# Tuning a helical minibinder against a thioredoxin-like protein

Our target is a thioredoxin-like fold domain-containing protein: MDTNTKKLRIELLVAGPPTKKCKQLIQMMTSFLEQYPDKLHLDIYYAGEAMTIIPTDGYQRDPADKNRRVPSAYINGKKIASREVPDKDDVEKILISEISKGEDNWQ

We start from this 70-residue minibinder: QQRREFIEEMKKELEKMREQLEIMQLLLERLKAEQGPDGEEYKELKDIYEDRREDFQDYLLAYQAALQNQ

Co-folded model of the target and the binder:
Amino acid sequence: MDTNTKKLRIELLVAGPPTKKCKQLIQMMTSFLEQYPDKLHLDIYYAGEAMTIIPTDGYQRDPADKNRRVPSAYINGKKIASREVPDKDDVEKILISEISKGEDNWQ
Amino acid sequence: QQRREFIEEMKKELEKMREQLEIMQLLLERLKAEQGPDGEEYKELKDIYEDRREDFQDYLLAYQAALQNQ
Repeated sequence: MDTNTKKLRIELLVAGPPTKKCKQLIQMMTSFLEQYPDKLHLDIYYAGEAMTIIPTDGYQRDPADKNRRVPSAYINGKKIASREVPDKDDVEKILISEISKGEDNWQ
Repeated sequence: QQRREFIEEMKKELEKMREQLEIMQLLLERLKAEQGPDGEEYKELKDIYEDRREDFQDYLLAYQAALQNQ
């Protein structure tokens, strides 16, 4: 159904099958989806696999594209974590900030 | 008992993880030779390998602790 409200995209690059870091990152973002179900969308990309989802422009044009680290996380096309599980409170601040900007600012 | 079965399942999982790491080491050497140490696919697999090595070490410590409490 395409009568939609646009959603803020979270994009994760992870190993398949996931490592502990990857699992922790996925669990964190899933918990945010549960808190903001009308606002957020989660896309998970698996390293070494062909993409079936069109990434955000920011993900696609990331200056570090040649050496993307696993795992990595992007919010609204902006990398917010590389080779780490970021602090949950810091991620939530970024999400709230992007949500407050509204759909016109989302990729 | 159930504890002995649990410990035996941990051992089997450790064996699987070690085999996976050995295969990944072979793939890493091939990618390094093909692409050099700065190759995109090499670096990506190296990140995964290092994290799986850490996961293996953590699981090995958990297994050793379970044996001590037997």

The site we will be looking at is built mostly from the target's loops. One stretch includes L13, A15, G16, P17 and T19, and enters a helix at K20 and K21. Another carries K66, R68, R69, V70 and P71, while A47, G48 and R83 complete the surface.

All the structures and outcomes here are computed by a model rather than measured, and real binding may differ. Each variant is made from the running best and compared with it.

## Along the binder's second helix

We begin with D47Y/D55Q, and predicted binding is reduced. Both mutations remove a negative charge from helix 2. Neither the starting design nor this variant can be placed reliably on the target, so contacts cannot explain the loss, and we cannot assign it to either mutation.

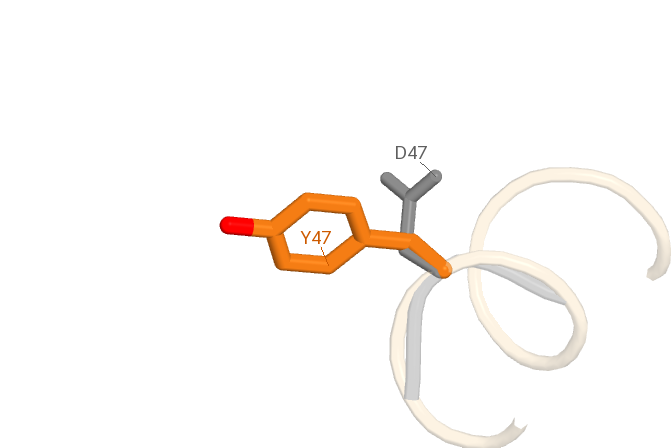
D47Y is shown with the old binder laid onto the new pose, the old side chain gray and the new one orange; target residues, blue where drawn, are too distant to appear. These views use one predicted model apiece and draw its polar contacts as dashes; the discussion ignores those that don't recur across predictions.

Next comes Q64K, which ranks about the same as the start. The new lysine, late in helix 2, finds no consistent partner on the target. We keep the starting design.

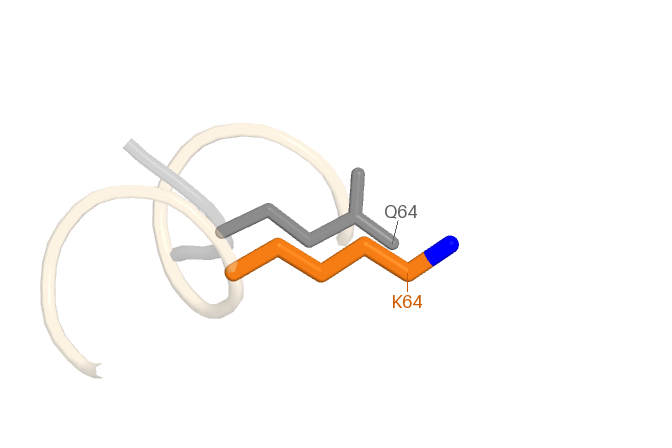
Q64K is shown close up, with no target residue near enough to draw.

With K43V, predicted affinity rises. The binder now has a defined pose, in which V43 just grazes the target's N67 and R69. Such light contact suggests that the benefit may come from removing a positive charge beside a basic loop. This variant becomes the running best.

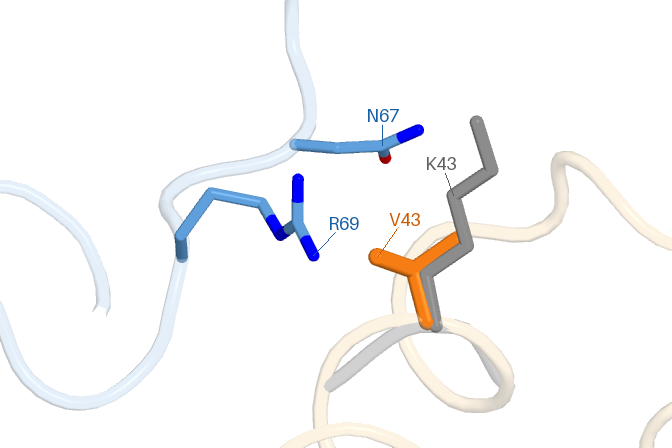
K43V is shown with target residues N67 and R69.

One position along, E44Q is predicted to bind far more tightly. The glutamate rested against the target's A47 and V70. Glutamine keeps the V70 contact and forms a hydrogen bond to the backbone of target R68. Its amide can donate a hydrogen bond, as a carboxylate cannot, which may be why it fits. Nearby, binder V43 settles against target R69, while binder E40 loses its contact with target K66. We carry E44Q forward.

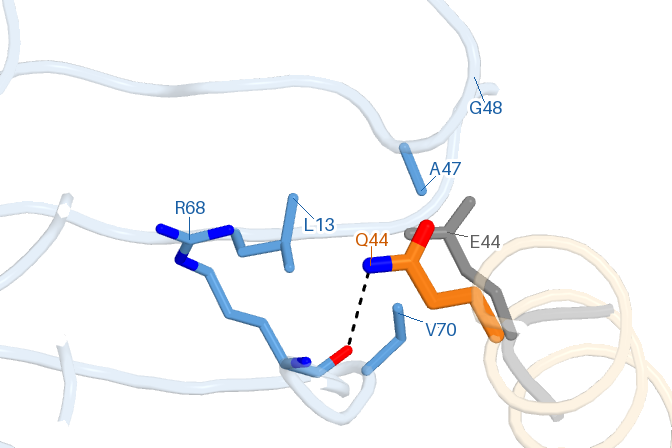
E44Q is shown among target residues L13, A47, G48, R68 and V70.

## Around the target's P17 and K20

Now take G39S/Y59D: predicted binding is improved. Binder position 39, in the loop between the helices, has no lasting target contact as either residue. Y59 had none either, but D59 forms a salt bridge with the target's K20. That charge pair is the likelier cause, although the mutations are not tested separately. Both join the running best.

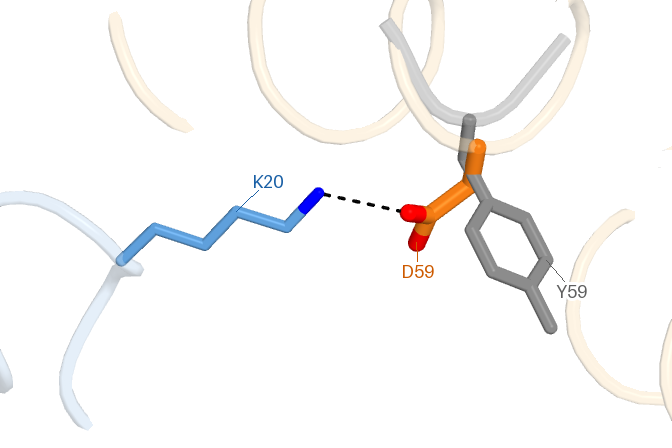
Y59D is shown with target residue K20.

R52H leaves predicted binding unchanged. The binder's arginine hydrogen-bonds to the backbone of target P17 and lies against P17 and T19, and histidine reproduces all of this. It appears to be an even trade, and R52 stays.

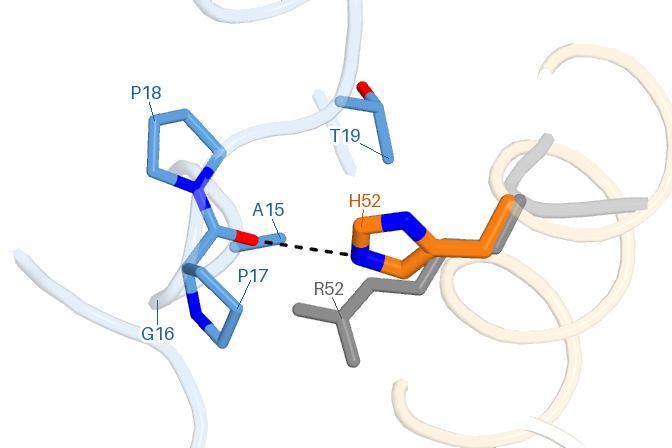
R52H is shown beside target residues A15, G16, P17, P18 and T19.

A helical turn further on, D55K is computed to be strongly unfavorable. The aspartate sits against the target's K20 and hydrogen-bonds to its backbone; with lysine, the binder no longer has a reliable pose. Lysine cannot replace aspartate as a hydrogen-bond acceptor, and it probably also repels the target's K20 and K21. We keep D55.

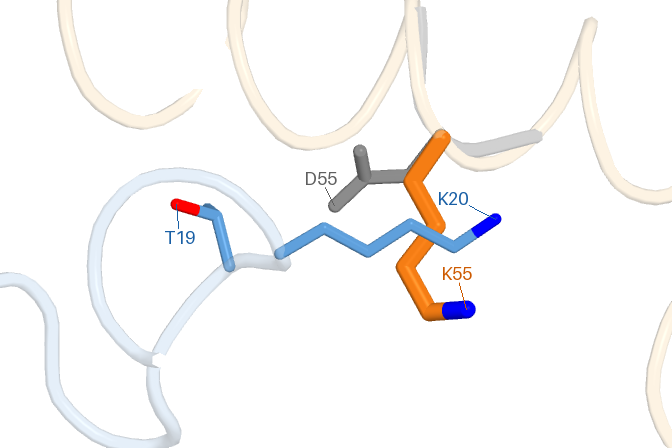
D55K is shown with target residues T19 and K20, the variant laid onto the earlier design's pose.

## The first helix and the start of the second

For K16E, predicted affinity holds steady. This is another charge reversal, but it lies on helix 1, where neither side chain engages the target. The effect of a charge evidently depends on where we put it.

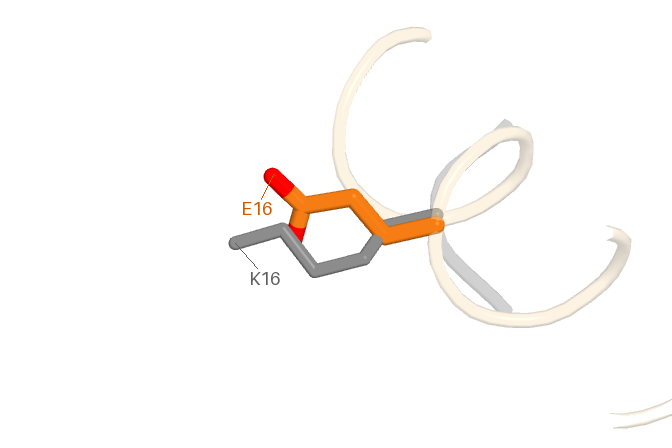
K16E is shown with no target residue in drawing range.

The pair E41P/R52H ranks level with the running best. Binder position 41 has no stable target contact before or after. H52 keeps the hydrogen bond to the backbone of target P17 and still rests on T19, though no longer on P17. Meanwhile, binder E40 gains a hydrogen bond to the backbone of target R68. These shifts bring no net gain, and neither mutation is kept.

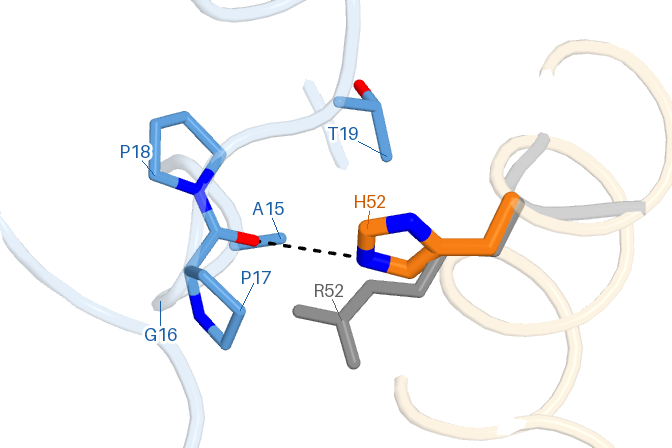
R52H, from E41P/R52H, is shown with target residues A15 through T19.

With E40L/V43P, predicted affinity falls. Binder E40 forms a salt bridge with target R68 in the running best, whereas leucine only brushes target D65. Proline at 43 gives up valine's contact with target R69, and may also disturb the helix. Either mutation could account for the drop, and we discard both.

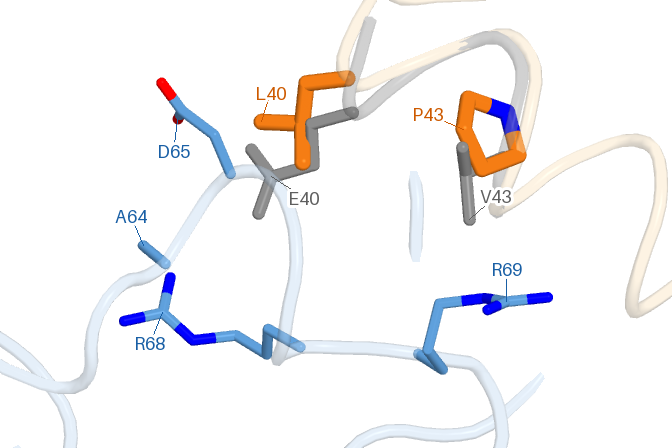
E40L/V43P is shown with target residues A64, D65, R68 and R69.

Back on helix 1, F6Q makes no appreciable difference to predicted binding. Exchanging an aromatic ring for an amide is a considerable chemical change, but neither holds a contact with the target.

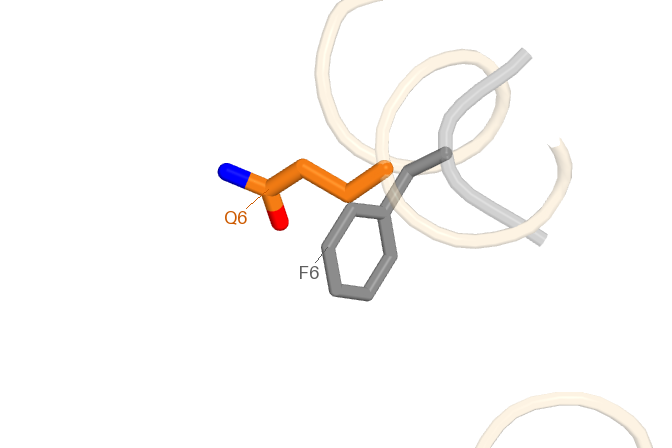
F6Q is shown without target residues, none being close enough.

What about E41P alone? It is computed to be neutral, again with no persistent target contact from either residue. Proline is often tolerated in the first turn of a helix, which may explain why it costs nothing here. The running best retains E41.

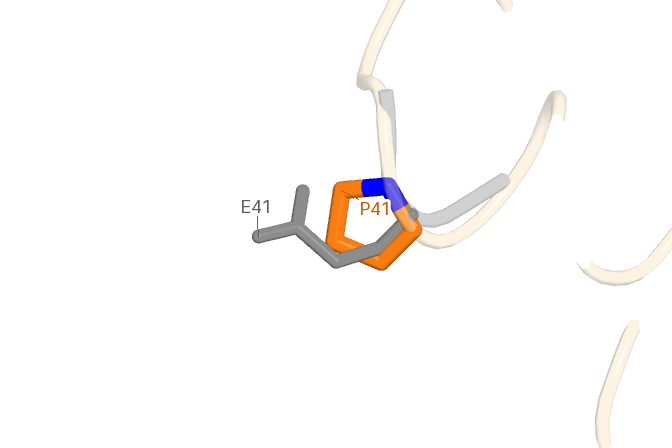
E41P is shown close up, with the target too distant to draw.

## Across both helices

E19V is predicted to bind about as tightly as the running best. It replaces a charge on helix 1 with a small hydrophobic group, and neither has a regular partner on the target.

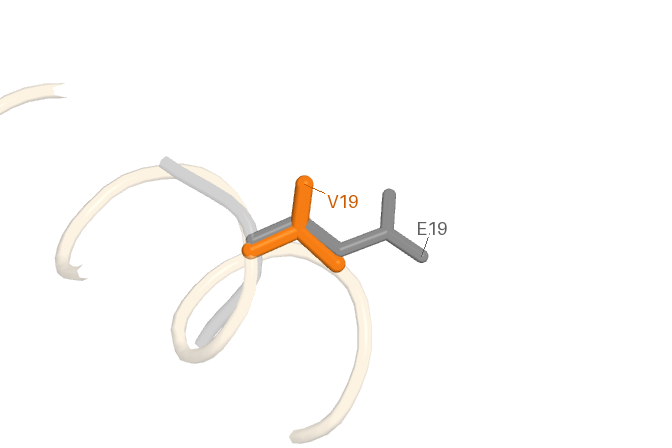
E19V is shown with no target residue nearby.

We return to helix 2 with R52V, and predicted binding is unchanged. Valine loses arginine's hydrogen bond and packing with target P17, and only skims T19. The contacts alone would suggest a penalty, so they do not explain this result. Together with R52H, it implies that position 52 touches the target without contributing much.

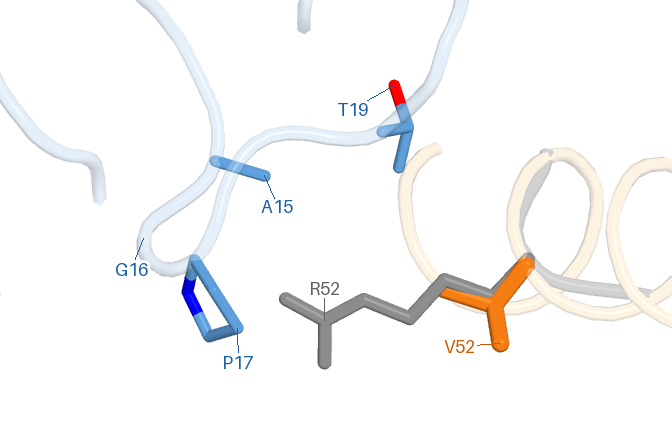
R52V is shown with target residues A15, G16, P17 and T19.

R18Q ranks neither higher nor lower. It removes a positive charge from helix 1, at a position with no sustained target contact before or after.

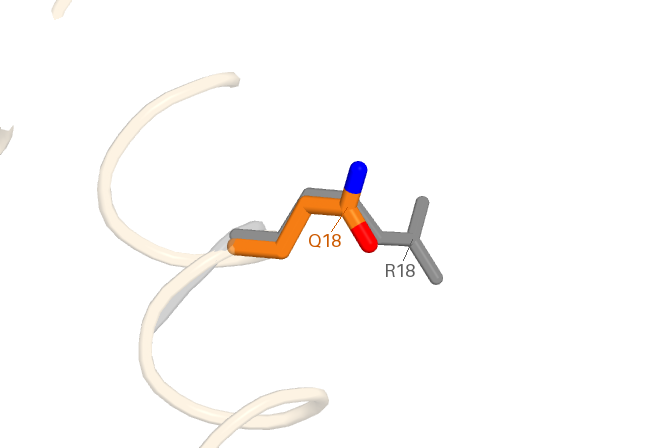
R18Q is shown with no target residue close enough to include.

Combining mutations on both helices, E13T/Q64K leaves predicted affinity where it was. Neither position engages the target with its old or new side chain, in line with what we saw for Q64K alone.

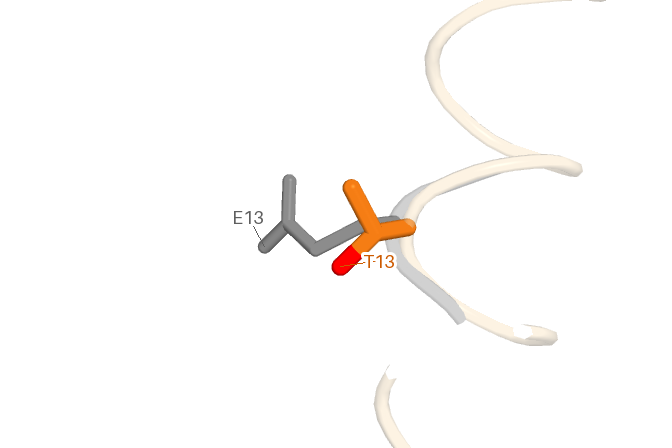
E13T is shown with the target out of drawing range.

K12I/A65R is computed to have little effect. Helix 1 loses a positive charge and helix 2 gains one, but neither position has a settled target contact in either design. The running best stands.

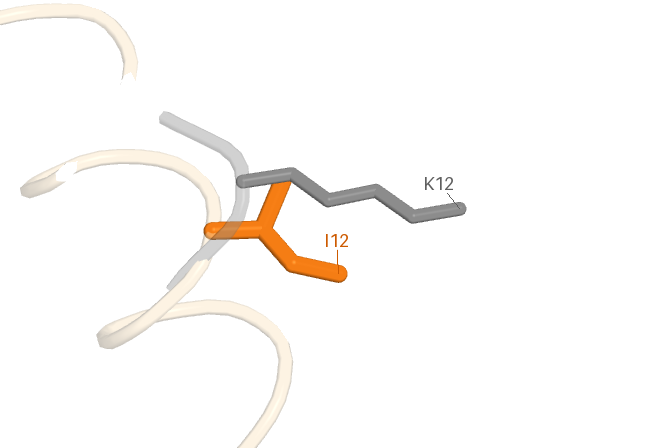
K12I is shown close up, with no target residue near enough to appear.

## The whole interface

The best design overall carries G39S/K43V/E44Q/Y59D: QQRREFIEEMKKELEKMREQLEIMQLLLERLKAEQGPDSEEYVQLKDIYEDRREDFQDDLLAYQAALQNQ

It ranks far higher than the start, and its interface is predicted with confidence, with helix 2 supplying the contacts.

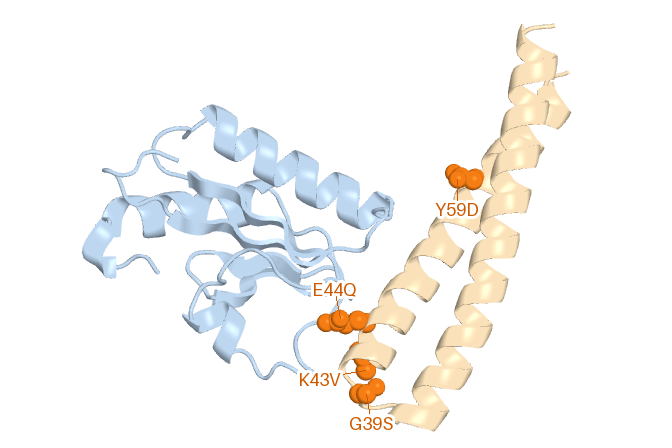
The final complex is shown with the target pale blue, the binder pale orange and the side chains that differ from the start as orange spheres.

So what does this target want? The predictions favor a helix that presents acidic side chains to the target's lysines and arginines. Binder E40 pairs with target R68, binder D47 with target R69 and R83, binder D51 with target K21 and R83, and binder D59 with target K20. Binder D55 hydrogen-bonds to the backbone of that same K20, while binder I48 offers a hydrophobic surface to target A15 and V70. I48 and D51 are never mutated, so their roles rest on the modelled structure alone.

Acid is not preferred everywhere. Against the target's R68 to V70 loop, the predictions favor a small hydrophobic residue at binder position 43 and a neutral amide that reaches the backbone at 44. Position 52 accepts arginine, histidine or valine, and the mutations tried on helix 1 make little difference.

Above all, the predictions argue against lysine at binder position 55. They also disfavor lysine at 43, glutamate at 44, removing the charges at 47 and 55 together, and combining leucine at 40 with proline at 43.